# Tuning a helical minibinder against a cysteine-rich CPCC domain

A tryptophan in a loop is the landmark of this site on a cysteine-rich CPCC domain-containing protein from Gammaproteobacteria. Nearby, short strands present a tyrosine and an isoleucine among several acidic side chains. The binder was a 77-residue helical miniprotein.

Target sequence: MVKDNKIMDRFVSMEKHGCPICGYSDITVLDDFNLTTYEICECCGSESGVEYDQYSTPEAITKVRNEWVVEKRCEWWGDKSSIPKDWVPYSQMKSAGIKVPNRD

Starting binder sequence: QTAAEKEEEKKEKMKKMRLELRDYRAAMMAIVKMIMMIMMNPGGGAMEKIMELMKEHMELYKESMALQKEYMAFKAQ

Predicted starting complex, target first:
């Protein structure tokens, strides 16, 4: 199991820190073994191990992101008092290297 | 109570349910990791320890599925 898990690490490209959906930085989504943490992003509400996992394709991640951006209109999921000062979802995604979905 | 207050209460209850579901999932993963560690380095009584952990995992799974059903029903309201 541990040995097999280290072999699978060669195929895991997802960063352990930062939400892959919305770019929120204060979350750990994979543990030291590249296993999902089940942490729920305060920003978009996506859960590591539920909406995505360490093997999710860029297309699967983009689908989850589009649901948050288009359908939920980038609504902050968590406690409103947790929203960073001057928070702009477009700027957050851009700072994380995320290509913002086109409005079309 | 206003419509805005009712909507906020619904969101808060849904957030609490999601956090409880997350706690179940994390506990179940911790059990899976414990089983994996025993399998990689078995000692005396390894099978018995694994069977106990599997029972705990099954109980958590049952509780989480009940909460999942409650959550889905509440969300659909």
């Amino acid at each position: 199991m541990v040995k097999d898990n280290k072999i699978m690490d060669r195929f895991v490209s997802m960063e352990k820190h930062g939400c892959p959906i919305c770019g929120y930085s204060d979350i750990t989504v994979l543990d030291d073994f590249n296993l999902t943490t089940y942490e729920i992003c305060e920003c978009c509400g996506s859960e590591s191990g539920v909406e995505y996992d360490q093997y999710s394709t860029p297309e699967a991640i983009t689908k989850v992101r589009n649901e948050w951006v288009v359908e939920k209109r980038c609504e902050w999921w968590g406690d409103k008092s947790s929203i960073p000062k001057d928070w702009v979802p477009y700027s957050q995604m851009k700072s994380a290297g995320i290509k913002v979905p086109n409005r079309d | 109570q206003t419509a805005a207050e009712k909507e906020e209460e619904k969101k808060e209850k849904m957030k609490k349910m999601r956090l409880e579901l997350r706690d179940y999932r994390a506990a179940m993963m911790a059990i899976v990791k414990m089983i994996m560690m025993i399998m990689m380095n078995p000692g005396g009584g390894a099978m018995e320890k694994i069977m106990e952990l599997m029972k705990e995992h099954m109980e958590l799974y049952k509780e989480s599925m009940a909460l999942q059903k409650e959550y889905m029903a509440f969300k659909a309201q």

All structures and outcomes here came from computational prediction, and none was measured in a laboratory.

The starting design met the target with its first helix. At one end, binder K11 formed a salt bridge with target E75, and binder K15 lay against target W77. In the middle, binder R18, R22 and R25 faced target Y38, I40 and the surrounding glutamates. Farther along, binder M29 touched target Y38, and binder K33 paired with target D31.

Each trial was compared with the parent, the best design up to that point. Substitutions always refer to the binder.

## Trial 1: K15L+R22H+R25L

With K15L+R22H+R25L, predicted affinity fell sharply, and the variant could not be placed reliably on the target. In the parent, K15 hydrogen-bonded to the backbone of target W77, while R22 and R25 rested on target Y38 and paired with target E39 and E47, respectively. Stripping three positive charges from a helix facing an acidic surface was a plausible cause, though their shares could not be separated.

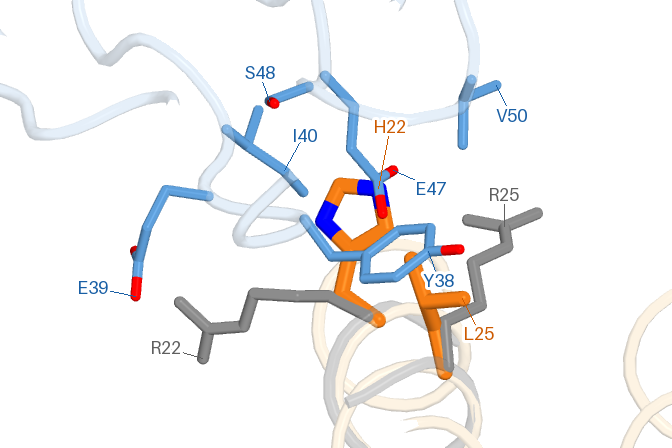
R25L and R22H, overlaid on the parent's pose near target Y38, E39, I40 and E47, with old side chains in gray, new ones in orange and target residues in blue. In every panel, a dashed line is a polar contact in that particular model; only those that persist from model to model count as bonds in the text.

## Trial 2: R18F+A26Y+M29V

R18F+A26Y+M29V was predicted to be highly deleterious, leaving no dependable binding mode. R18 had lain against target I40, hydrogen-bonded to the backbone of G45 and formed salt bridges with E47 and E51. Phenylalanine could supply none of those polar interactions. The other substitutions added bulk at A26 and shortened M29, both beside target Y38, and may have contributed.

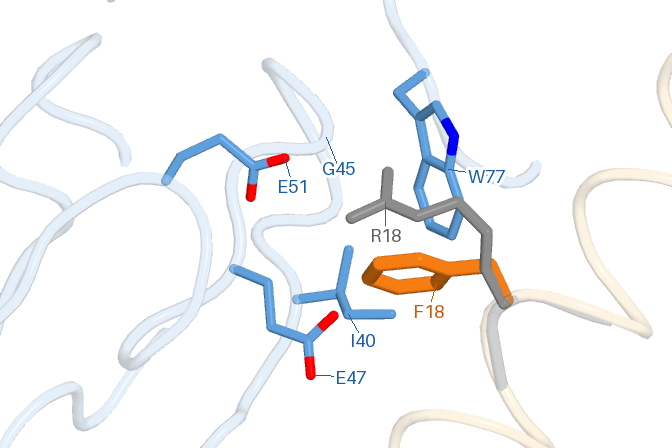
R18F, overlaid on the parent's pose, with target I40, G45, E47, E51 and W77.

## Trial 3: L19R

L19R raised predicted affinity. The leucine in helix 1 had only grazed target I40, whereas arginine formed a salt bridge with target E42 and settled against W77. Its long side chain and flat, charged tip probably suited a spot where a carboxylate and an aromatic ring were both within reach. This variant became the parent.

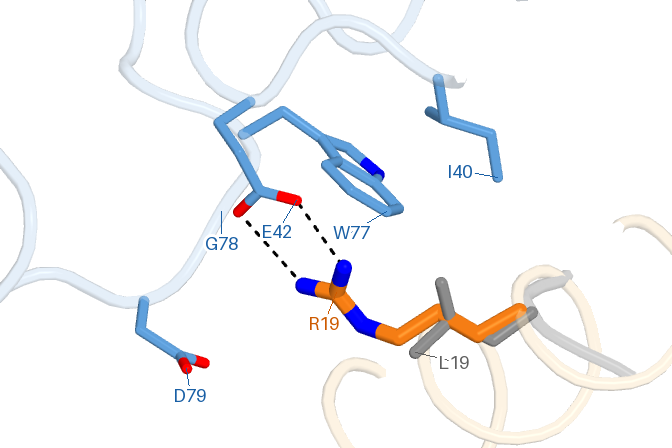
L19R with target I40, E42, W77, G78 and D79.

## Trial 4: R18Q+R22P+K33D

The predicted effect of R18Q+R22P+K33D was strongly negative, and no convincing complex emerged. Glutamine could not keep R18's salt bridges, and proline was likely to distort the helix where R22 had covered target Y38 and I40. Aspartate put a negative charge where K33 had paired with target D31 and touched L35. Any of these could have been costly.

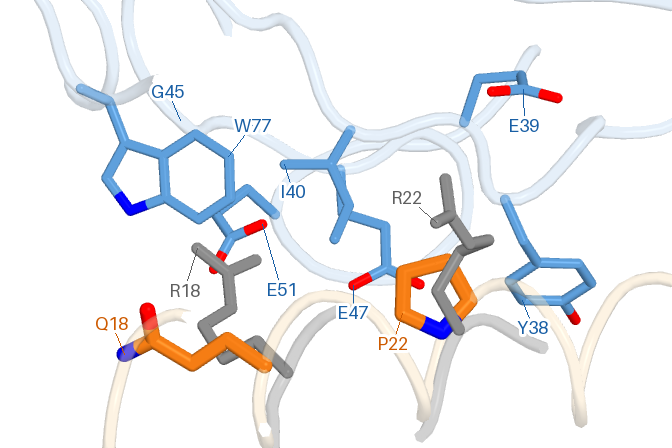
R18Q and R22P, overlaid on the parent's pose, with target Y38, E39, I40, E47 and E51.

## Trial 5: R18L+R25K+K33Q

Predicted binding was much weaker with R18L+R25K+K33Q, whose position on the target was uncertain. Leucine and glutamine removed the charges that had engaged target E47, E51 and D31. Lysine kept the charge at position 25, but not necessarily arginine's fit against target Y38 and V50.

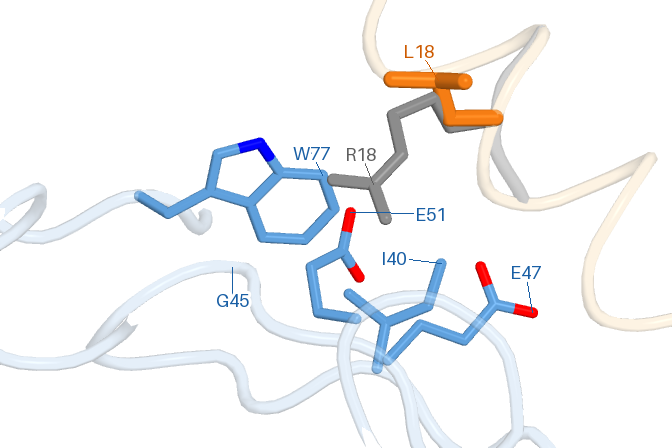
R18L, overlaid on the parent's pose, with target I40, G45, E47 and E51.

## Trial 6: E12H+K15N+M29V

E12H+K15N+M29V lowered predicted affinity substantially. Histidine removed a like-charge approach between binder E12 and target D79, and V29 still touched target Y38. N15 stayed against target W77 and hydrogen-bonded to it, but lacked the lysine's bonds to the backbone of W77 and G78. Binder K33 also gained contact with target F33. A shorter, neutral residue at position 15 may have held the tryptophan loop less well, but these modest changes did not fully explain the drop.

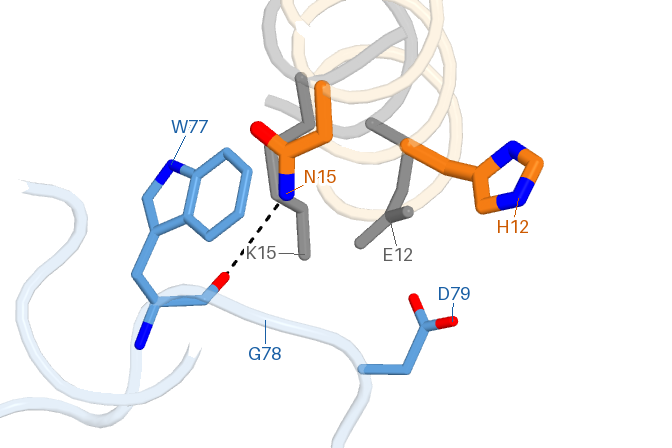
K15N and E12H with target W77, G78 and D79.

## Trial 7: R18Y

R18Y alone caused a steep fall in predicted affinity, with no trustworthy pose. This trial isolated position 18. Tyrosine could offer a ring and a hydrogen bond, but no positive charge for target E47 and E51. Arginine's ability to engage both glutamates and the G45 backbone at once appeared central.

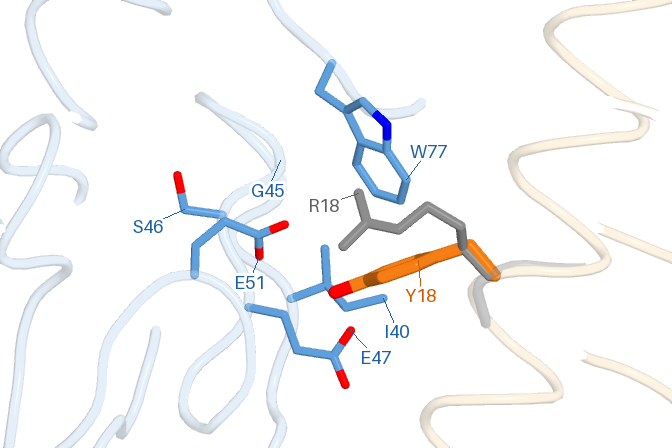
R18Y, overlaid on the parent's pose, with target I40, G45, E47, E51 and W77.

## Trial 8: K11E+R19L+M28R

For K11E+R19L+M28R, predicted binding was far weaker. Restoring leucine removed the salt bridge to target E42 and left only glancing contact with I40 and W77. Binder K15 also lost its hydrogen bond to the target G78 backbone. E11 gave up the lysine's light contact with target E75, and position 28 had no lasting contact in either form. The reversal at position 19 probably mattered, consistent with trial 3.

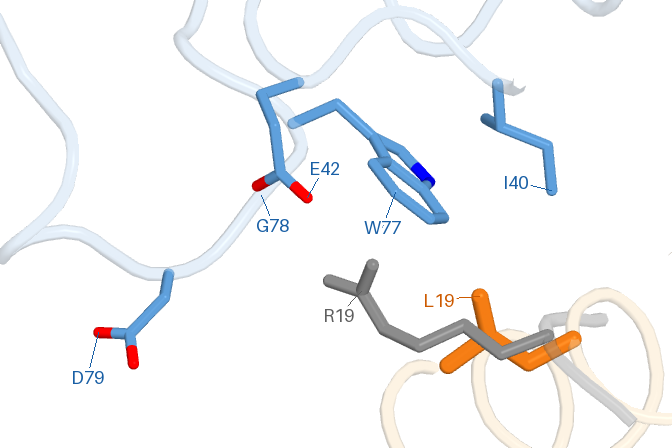
R19L with target I40, E42, W77, G78 and D79.

## Trial 9: R22Y

R22Y was predicted to be severely deleterious, and the binder no longer docked convincingly. R22 had stretched across target Y38, I40 and E47 and formed a salt bridge with E39. A rigid, uncharged ring apparently could not reproduce that fit.

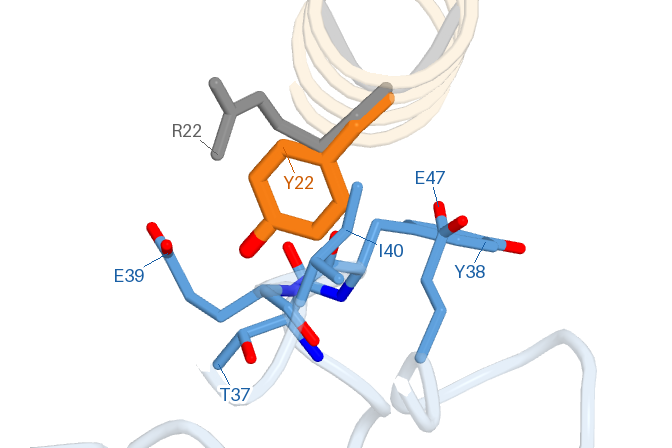
R22Y, overlaid on the parent's pose, with target Y38, E39, I40 and E47.

## Trial 10: K15R+R19Y+R22Y

Predicted affinity also dropped steeply with K15R+R19Y+R22Y, and the binding mode was unresolved. R19Y removed the charge that had paired with target E42, while K15R changed the group that bonded to the backbone of target W77 and G78. Because R22Y was already damaging alone, little could be learned about either.

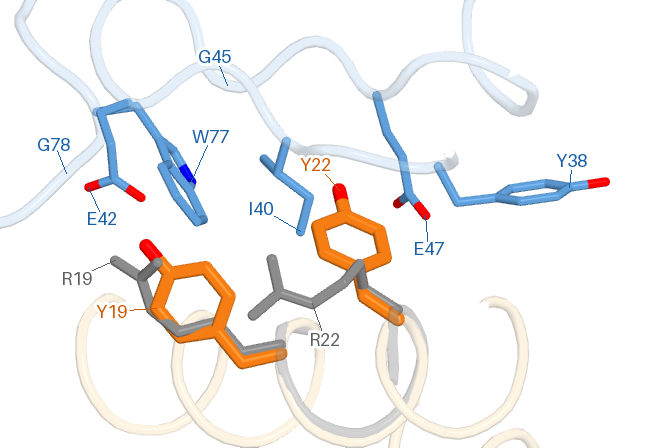
R22Y and R19Y, overlaid on the parent's pose, with target Y38, I40, E42, E47 and W77.

## Trial 11: R18P

R18P had a large negative predicted effect and yielded no reliable complex. Proline removed the side chain that had reached target G45, E47 and E51. Lacking a backbone amide hydrogen, it may also have disturbed helix 1.

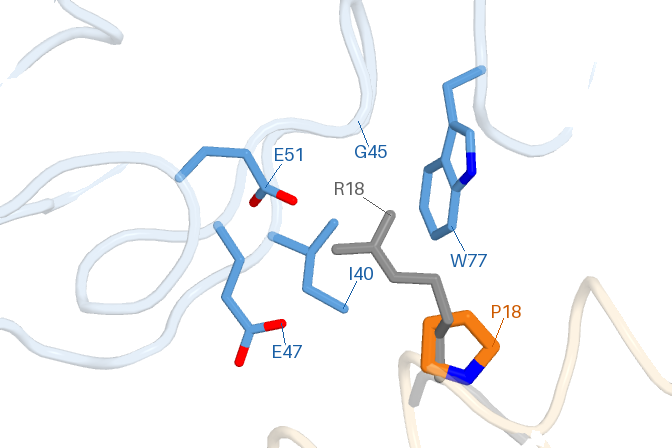
R18P, overlaid on the parent's pose, with target I40, G45, E47 and E51.

## Trial 12: R19K

R19K made predicted binding much weaker and left the binder's placement in doubt. Charge alone was therefore not enough. Arginine's planar guanidinium may have fitted between target E42 and W77 better than lysine's compact amine. That did not explain the whole loss, since designs with leucine here had still docked.

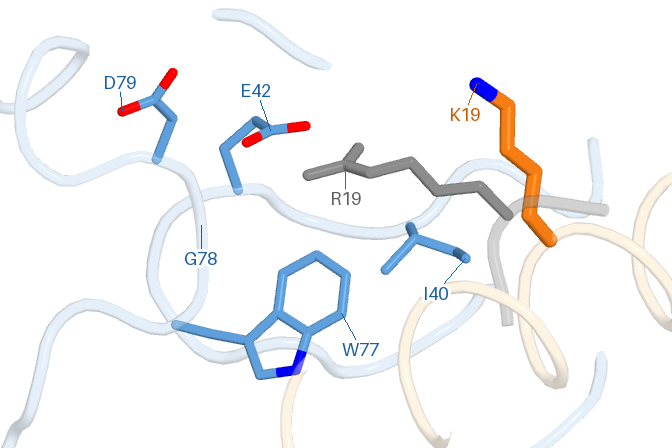
R19K with target I40, E42, W77, G78 and D79.

## Trial 13: R18K+R19E+R25Q

R18K+R19E+R25Q sent predicted affinity far below the parent's, without a credible pose. K18 had fewer hydrogen-bond donors than arginine, E19 brought a negative charge toward target E42, and Q25 could not form a salt bridge with target E47. With three arginines replaced together, no single cause could be assigned.

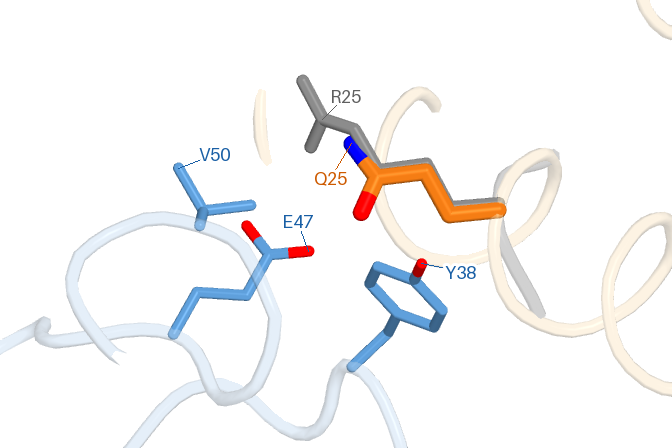
R25Q, overlaid on the parent's pose, with target Y38, E47 and V50.

## Trial 14: R22K

R22K was predicted to be strongly deleterious. Yet lysine lay against target Y38, I40 and E47 and paired with E39, just as arginine had, so the contacts did not explain the result. Together with R22Y, it suggested that the position depended on arginine's particular shape as well as its charge.

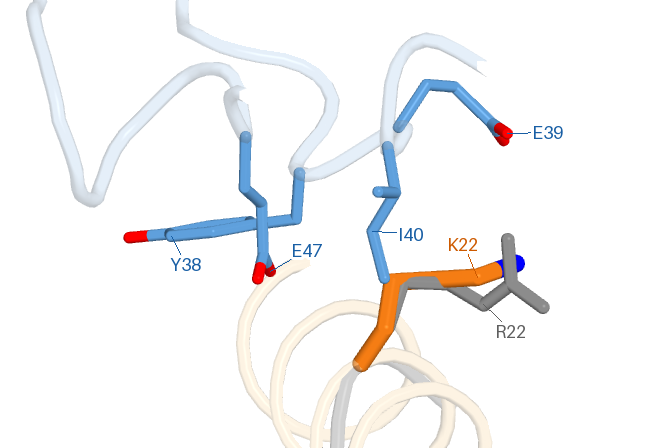
R22K with target Y38, E39, I40 and E47.

## Trial 15: M14E+G44S+Q68M

Predicted affinity rose with M14E+G44S+Q68M. These positions lay in helix 1, the connecting loop and helix 2, respectively, and none made sustained contact with the target before or after.

The contacts shifted elsewhere. Binder K15 and R19 both gained salt bridges with target D79, and K15 came to rest against G78. Meanwhile, K15 lost its hydrogen bond to the target W77 backbone, and binder K33 lost contact with target L35. The substitutions may have subtly changed how the helix sat, but none could be credited individually. All three were carried into the new parent.

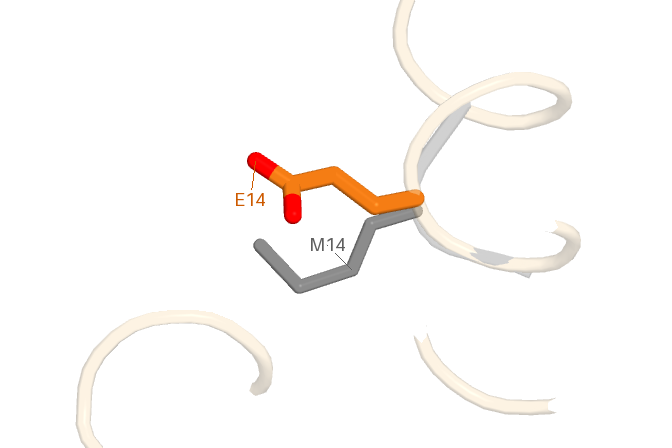
M14E, with no target residue near enough to be drawn.

## Trial 16: M34E

M34E was predicted to be about neutral. Neither side chain at this helix 1 position engaged the target, although neighboring K33 regained contact with target L35. Pointing away from the interface probably let it tolerate a new charge. The parent was retained.

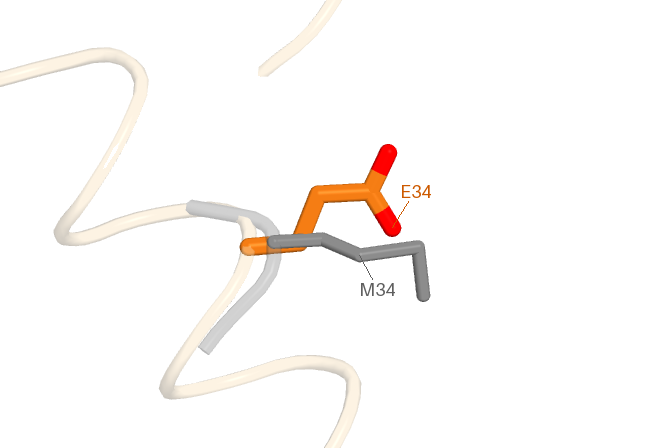
M34E, with no target residue close enough to show.

## Trial 17: R25H

With R25H, predicted binding was weaker. Histidine still touched target Y38, but lost arginine's contact with V50 and its salt bridge with E47. Binder R22 also came away from target E47. A shorter, mostly neutral ring seemed able to do only part of R25's job.

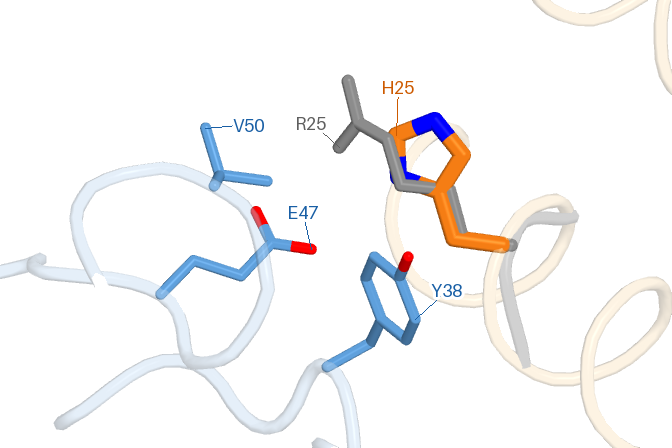
R25H with target Y38, E47 and V50.

## Trial 18: R19G+A26Q+K33R

The predicted effect of R19G+A26Q+K33R was strongly negative. Glycine barely reached target I40 and gave up R19's contact with W77 and its salt bridges with E42 and D79. Binder K15 lost its own bridge to target D79, though it recovered the W77 backbone bond, and binder R22 lost contact with target E47.

There were gains too. Q26 hydrogen-bonded to target E39 and the T37 backbone, while R33 kept the bridge to target D31 and touched F33. These apparently could not offset the losses around position 19, where glycine may also have loosened the helix.

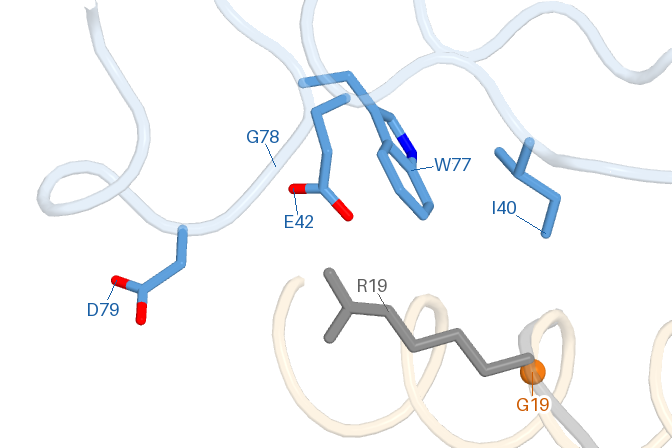
R19G with target I40, E42, W77, G78 and D79.

## The resulting design

The best design was the trial 15 variant, carrying M14E+L19R+G44S+Q68M. Its predicted binding was far stronger than the starting design's, and its interface was modelled with confidence.

Final binder sequence: QTAAEKEEEKKEKEKKMRRELRDYRAAMMAIVKMIMMIMMNPGSGAMEKIMELMKEHMELYKESMALMKEYMAFKAQ

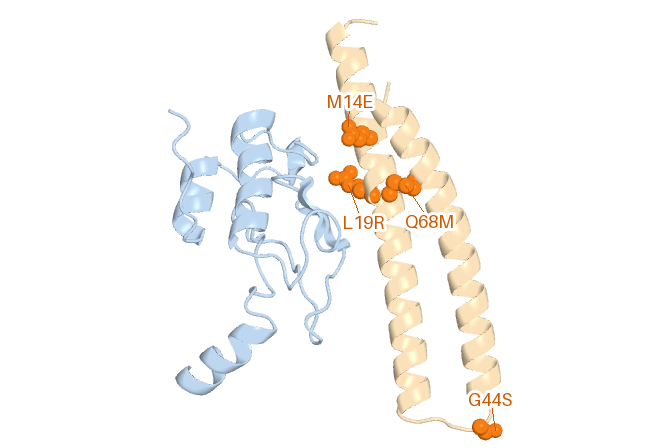
The final complex, with the target in pale blue, the binder in pale orange and side chains that differ from the start as orange spheres.

## What the predictions favor

The predictions favor a helix that lays four arginines across this acidic, partly aromatic surface. In the final design, binder R18 engaged target E47, E51 and the G45 backbone while touching I40 and W77. Binder R19 linked target E42, D79 and W77. Binder R22 covered target Y38, I40 and E47, and binder R25 paired with target E47 over Y38 and V50.

Around this core, binder K15 met the target's tryptophan loop and D79, binder K11 and K33 paired with target E75 and D31, and binder M29 touched target Y38. These positions were only changed in combination, so their individual importance remained uncertain.

The predictions argue against aromatic rings at positions 18, 22 and 25, proline at position 18, and even lysine at positions 19 and 22. They leave more room away from the interface, where substitutions could be neutral or, in combination, beneficial.